Minibinder edits against a bacterial VOC family protein

The target was a bacterial VOC family protein: MGRPVVHFEIGCRDKAKTGDFFSRLFDWQIQDAGPAGIIDTASGQGIAGHITALGHEPHNYTMFYVEVEDVQASLDKAVELGGAKVVGPIPIPTGTFAWFKDPEGNVIGLVKTNN

The starting minibinder was: GSLFSSAEEFVEEFERFFEKLEPERPPEAGPYFRRVMRLLKRLLLGGNEEDEELFEEFMEALEAAAPYIPGLPGVIYYQELMKMLPDRIERRRR

Predicted structure:
């Protein structure tokens, strides 16, 4: 069975400017969350996301998170398929989190939500 | 509701998160994580929850550490922190 994309992330240098842009363009509701901005599209459908100013190079990126049943198993499979671990698995309050790169170097997130 | 039953539990879990994260970050990340935790303990466990200058110092430390913190966990911990602060400070940050 296919695994769902459940969240998206937009990297930037200027969180306030980026947030203002998307709020004006798409009428998204963006809540200040320290180093991040939490995105509710306010559409009643689709998925939520956030913007962050991470300070990494490149600062500008888009990525998404796939929900899986076993983050470590998915990471192991990603590496077997030619990708690479970036960080994790690491427990977080809502479950478990990781990042990996596909073979082209795109960073993709993995989450497992606690039941 | 909060995912944590106390400020002590929140601080312990946030510190464990940094401990697991640090080996997978550049070496310079560690000092930033330790400063965040030092200030957080003073703010939440030291009876200083309404100290606006300490809160601003903590926020500066958190922003300095942000390049080393994956955004999704960062958002989750920030949201939980806001649930533990007095309404006066929390309302300013909303």
């Amino acid at each position: 069975m296919g695994r769902p994309v459940v969240h998206f992330e937009i990297g930037c240098r200027d969180k306030a400017k980026t947030g203002d842009f998307f709020s004006r363009l798409f009428d998204w509701q963006i809540q200040d969350a320290g180093p991040a901005g939490i995105i509710d599209t306010a559409s009643g459908q689709g998925i939520a996301g956030h913007i962050t100013a991470l300070g990494h190079e490149p600062h500008n990126y888009t990525m998404f998170y796939v929900e899986v049943e076993d983050v470590q198993a998915s990471l192991d499979k990603a590496v077997e398929l030619g990708g690479a671990k970036v960080v994790g698995p690491i427990p977080i309050p809502t479950g478990t989190f990781a990042w990996f790169k596909d073979p082209e170097g795109n960073v993709i997130g993995l989450v497992k939500t606690n039941n | 509701g909060s995912l944590f039953s106390s400020a002590e539990e929140f601080v312990e879990e946030f510190e464990r998160f940094f401990e697991k994260l640090e080996p997978e970050r550049p070496p310079e990340a560690g000092p930033y994580f330790r400063r965040v935790m030092r200030l957080l303990k003073r703010l939440l466990l030291g009876g200083n929850e309404e100290d606006e200058e300490l809160f601003e110092e903590f926020m500066e430390a958190l922003e300095a550490a942000a390049p080393y913190i994956p955004g999704l966990p960062g958002v989750i911990y920030y949201q939980e922190l806001m649930k533990m602060l007095p309404d006066r400070i929390e309302r300013r940050r909303r």

All structures and binding outcomes described here were computed, not measured.

P70L, compared with the starting design, was predicted to reduce affinity. In the binder's loop before helix 4, Pro70 rested against target Phe97 and Trp99. Leucine reached Val87 but left Trp99, suggesting that the compact proline ring suited the aromatic pair better.

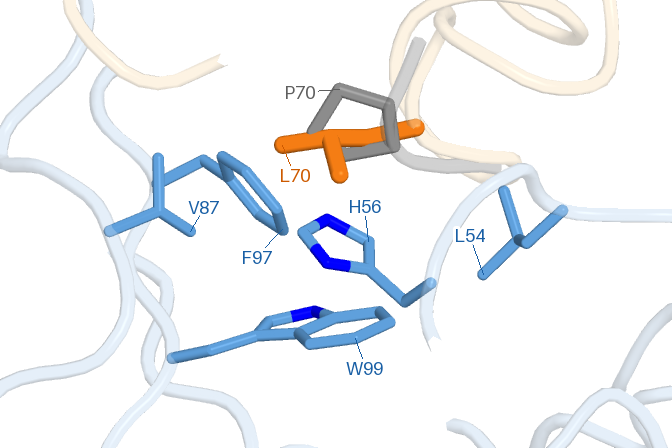
P70L with target Val87, Phe97 and Trp99, showing the old side chain in gray, the new one in orange and target residues in blue. Throughout, dashed lines are the polar contacts of just the one model drawn; a bond that most other predictions lack is treated as absent in the text.

Carrying L3T+L21S+P70V+Y78F, the binder formed a far weaker predicted interaction than the starting design. The original residues had covered target Pro93, Ile90, Phe97/Trp99 and Ala33/Gly34, respectively. This candidate could not be placed reliably on the target, and no single edit could be blamed.

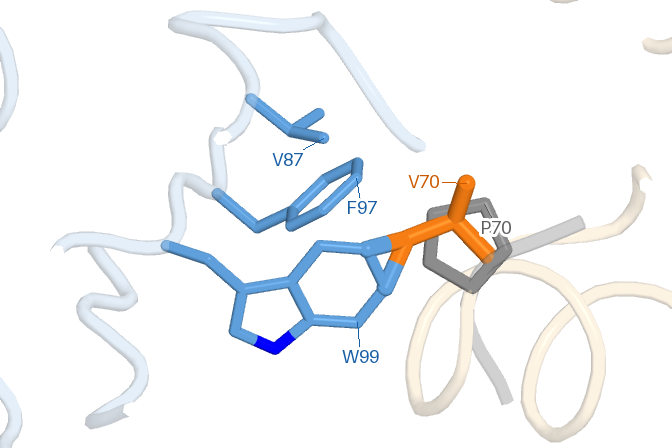
P70V with target Val87, Phe97 and Trp99.

After L3F, the modelled interface was more stable than at the start, and the edit was carried forward. In the binder's N-terminal loop, Leu3 had touched only target Pro93, whereas phenylalanine also reached Thr94, plausibly because its broad ring covered more of that target loop. Binder Arg25 and Pro70 also gained contact with target Val87, and binder Leu72 with target Ile92.

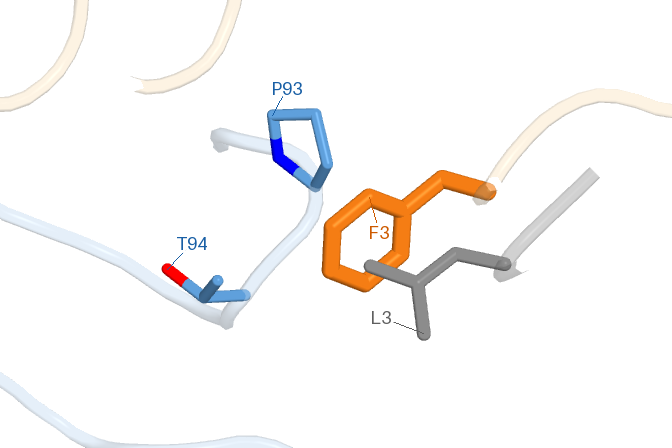
L3F with target Pro93 and Thr94.

Predicted binding after K20T was worse than that of the best design so far. Lys20, on binder helix 1, had lain against target Pro91, while the shorter threonine met Ile90 instead. The target Val87 and Ile92 contacts gained with L3F disappeared, so lysine's reach may have helped seat the binder.

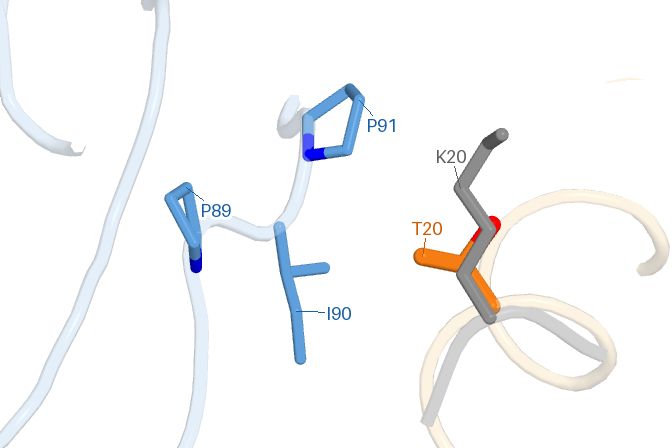
K20T with target Pro89, Ile90 and Pro91.

The Q79F candidate, set against the best design so far, was predicted to be a much weaker binder. On binder helix 4, phenylalanine kept glutamine's contact with target Ile38 and added Gln31. However, binder Ile69 lost its backbone hydrogen bond to target His56, and packing on target Val87 fell away. The rigid ring may have shifted the binder.

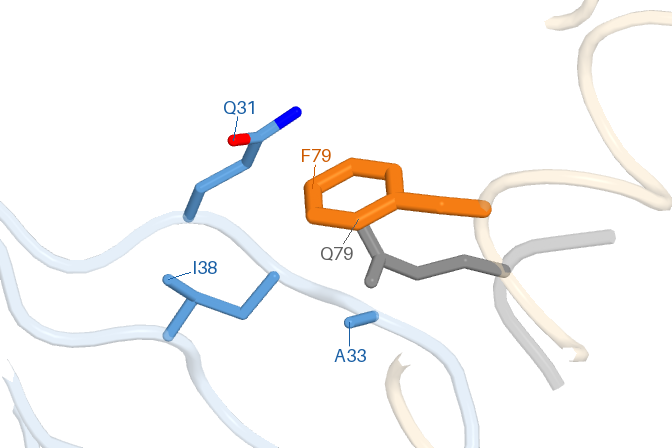
Q79F with target Gln31, Ala33 and Ile38.

For L21F, binding was expected to be far weaker than for the best design so far. Leu21, on binder helix 1, sat against target Ile90. Phenylalanine reached Val87 as well, but binder Arg25 and Pro70 left that residue, and binder Leu72 left target Ile92. The added bulk seemed to displace more useful contacts.

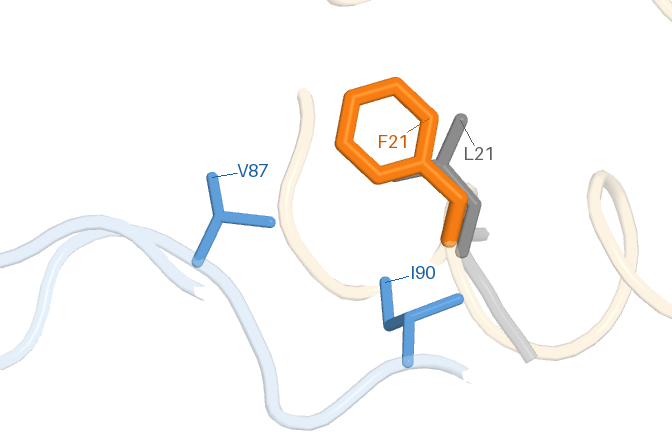
L21F with target Val87 and Ile90.

G74A was predicted to roughly preserve the affinity of the best design so far and was not kept. Gly74, on binder helix 4, only grazed target Leu54. Alanine's methyl group made firmer contact, apparently too small an addition to matter.

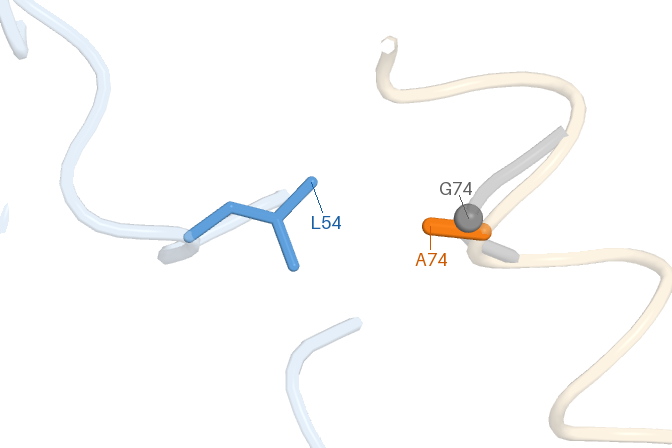
G74A with target Leu54.

With I69R, the binder formed a much weaker computed interaction than the best design so far. The backbone of binder loop residue Ile69 had hydrogen-bonded to target His56. A long, charged side chain may have disrupted this loop's fit, but no dependable bound structure emerged to show how.

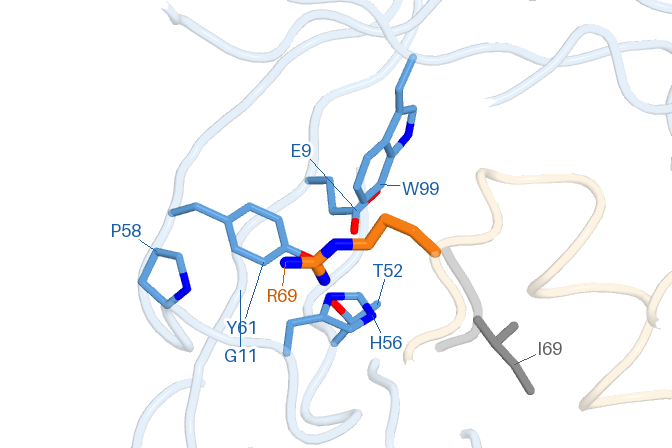
I69R, overlaid on the earlier design's pose, with target Glu9, Thr52, His56 and Trp99.

The modelled interface after L72I was less stable than in the best design so far. On binder helix 4, Leu72 contacted target His50, Tyr65 and Ile92, and isoleucine exchanged Ile92 for His7. Binder Pro70, Val75 and Met82 also lost target Val87, Ala36 and Ala33, respectively. Branching nearer the backbone possibly changed how the helix sat on the target's strands.

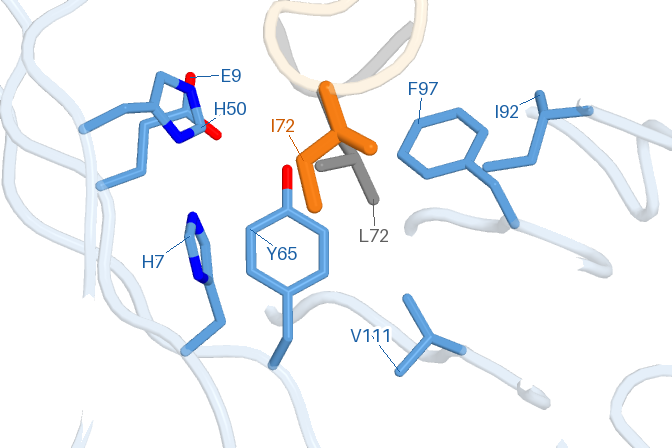
L72I with target His7, His50, Tyr65 and Ile92.

Binding after E24K was predicted to be far worse than that of the best design so far. Glu24, on binder helix 1, formed a salt bridge with target Lys85 and a hydrogen bond to the backbone of target Gly88. Lysine lost both and leaned on Val87, its positive charge probably unwelcome near Lys85. Contacts from binder Arg25, Leu72 and Met82 went too.

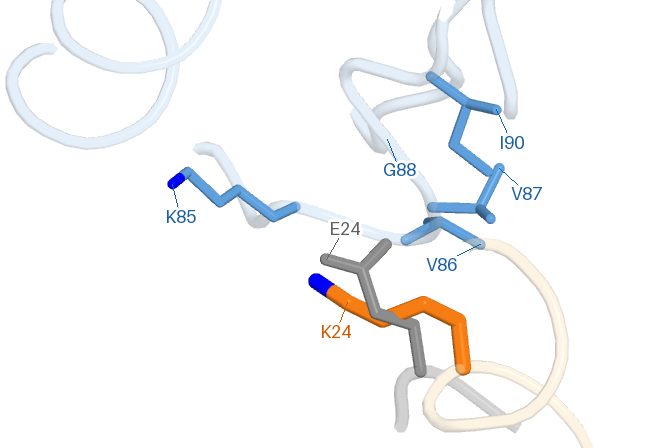
E24K with target Lys85, Val87 and Gly88.

The Y78R candidate was a weaker predicted binder than the best design so far. Tyr78, on binder helix 4, spanned target Ala33, Gly34 and Pro35, while arginine retained only Pro35. A flat ring likely suited this stretch of small, uncharged residues better than a flexible, charged chain.

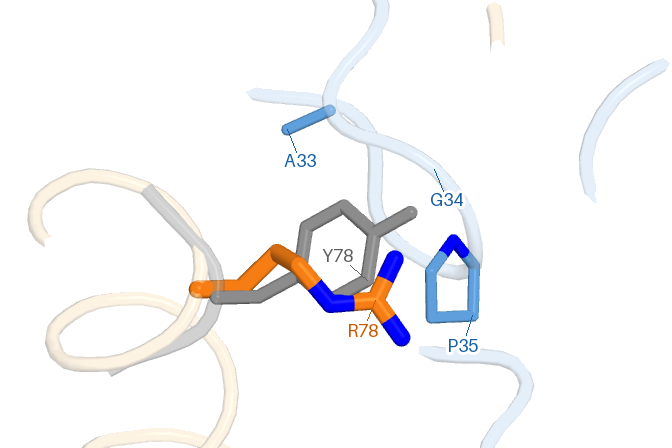
Y78R with target Ala33, Gly34 and Pro35.

For K20G+L21V+G71S+P73Y, expected binding was much weaker than for the best design so far. Binder Lys20 and Leu21 had contacted target Pro91 and Ile90. On binder helix 4, Gly71 had skimmed the target around Thr52 and Trp99, and Pro73 had met target Ile92 and Phe97. Trimming one helix while crowding another could explain the result, but the candidate's placement was uncertain and the edits' effects were inseparable.

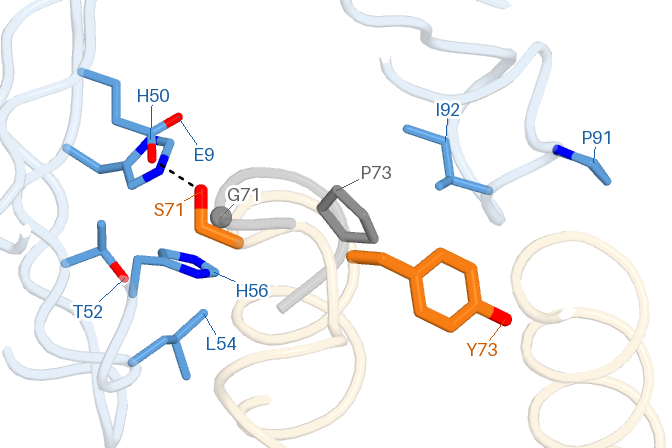
G71S+P73Y with target Glu9, His50, Thr52 and Ile92.

K20D, compared with the best design so far, was predicted to lower affinity. Aspartate only brushed target Ile90 and Pro91, giving up lysine's packing on the latter. As with threonine, contacts with target Val87 and Ile92 were lost elsewhere, again suggesting that binder position 20 needed length.

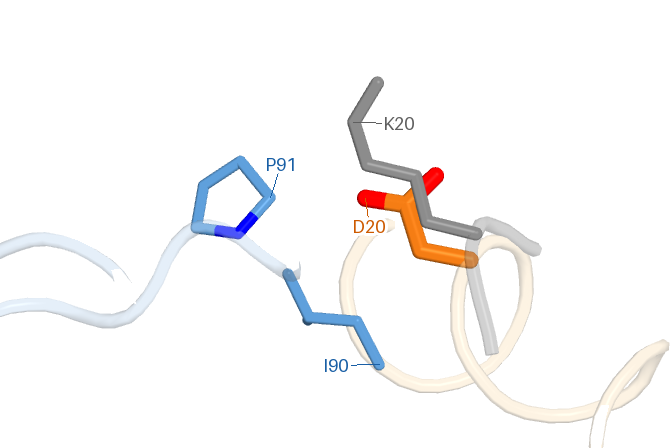
K20D with target Ile90 and Pro91.

Carrying K20R+E24Y+V75A+Q79M, the binder formed a stronger predicted interaction than the best design so far, and all four edits were kept alongside L3F. Binder Arg20 maintained contact with target Pro91. Binder Tyr24 gave up the salt bridge to target Lys85 but kept the Gly88 hydrogen bond and lay across Val87, Gly88 and Ile90, while binder Arg25 left Val87. On binder helix 4, Ala75 retained target His50 but lost Ala36 and Ile38, and binder Met79 only lightly touched target Gln31, Ala33 and Ile38. Tyrosine's broader packing was a plausible contributor, but no edit was tested alone.

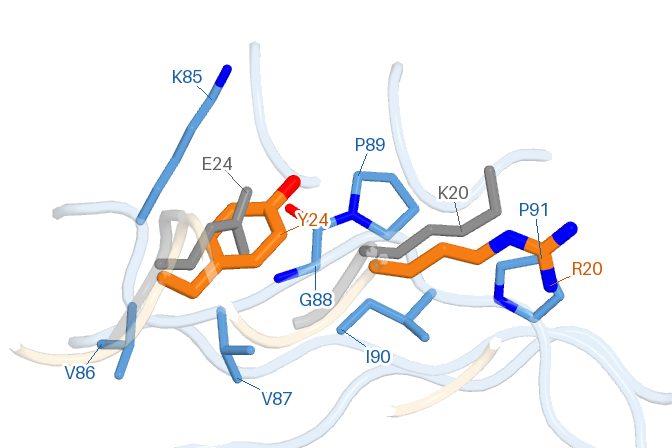
K20R+E24Y with target Lys85, Val87, Gly88, Ile90 and Pro91.

After E13D, the interface was modelled as more stable than in the best design so far, and the edit was retained. Glu13, on binder helix 1, had no persistent target contact, and aspartate scarcely reached target Pro93, so local contacts did not explain the gain. The effect may have been indirect, since binder Leu62 settled onto target Pro35, and binder Met79 onto target Gln31 and Ile38.

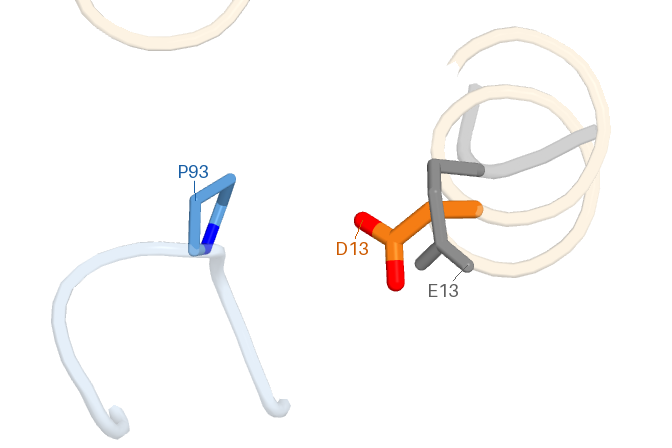
E13D with target Pro93.

Computed binding after F17L+L21A+P70M+L72Y was far worse than that of the best design so far. On binder helix 1, the smaller Leu17 nearly lost target Ile90 and Ile92, and Ala21 nearly lost Ile90. Binder Met70 traded target Trp99 for Val87 and Ile90. Binder Tyr72 met target His7, Ile38 and His50 but lost Tyr65 and the backbone hydrogen bond to His50. The backbone hydrogen bond between binder Pro67 and target Gly55 also broke. Both thinner packing and crowding could have contributed.

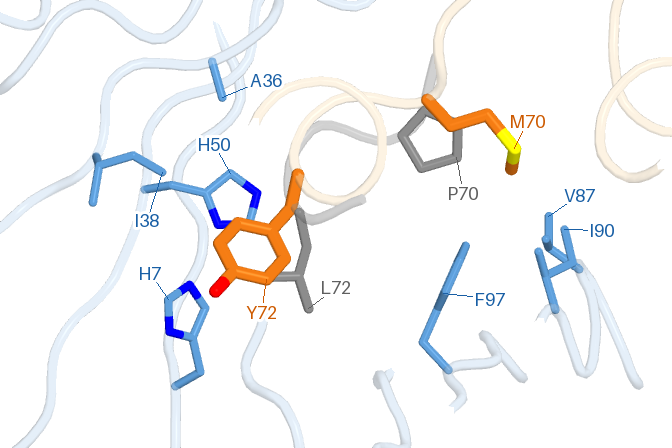
P70M+L72Y with target His7, Ile38, His50, Val87, Ile90 and Phe97.

The best design overall carried L3F+E13D+K20R+E24Y+V75A+Q79M. Its interface was confidently modelled, and it was predicted to bind far better than the starting design.

Its sequence was: GSFFSSAEEFVEDFERFFERLEPYRPPEAGPYFRRVMRLLKRLLLGGNEEDEELFEEFMEALEAAAPYIPGLPGAIYYMELMKMLPDRIERRRR

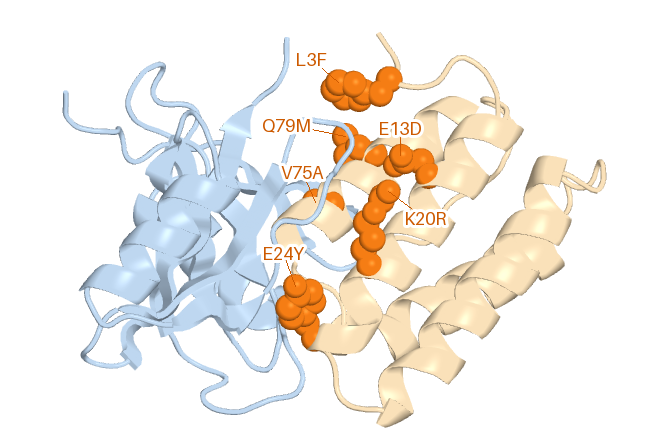
The whole final complex, with the target in pale blue, the binder in pale orange and side chains that differ from the start as orange spheres.

Overall, the predictions favored broad, mostly nonpolar coverage of the target from Val87 to Thr94. On the binder, this meant an aromatic ring at position 3, hydrophobic Phe17 and Leu21, and a long, positively charged side chain at 20. Position 24 did best with a hydrogen bond to target Gly88, which tyrosine combined with packing. Against the target's strands, the predictions favored binder Pro70 on target Phe97 and Trp99, binder Leu72 by target His50 and Tyr65, and binder Tyr78 over target Ala33 and Gly34. Binder Asp13 helped from the edge, while small Ala75 and flexible Met79 were supported only as part of a group. The binder edits to avoid were short side chains at 20, phenylalanine at 21 or 79, positive charge at 24, 69 or 78, and reshaping 70 or 72, since a new local contact often came with losses elsewhere.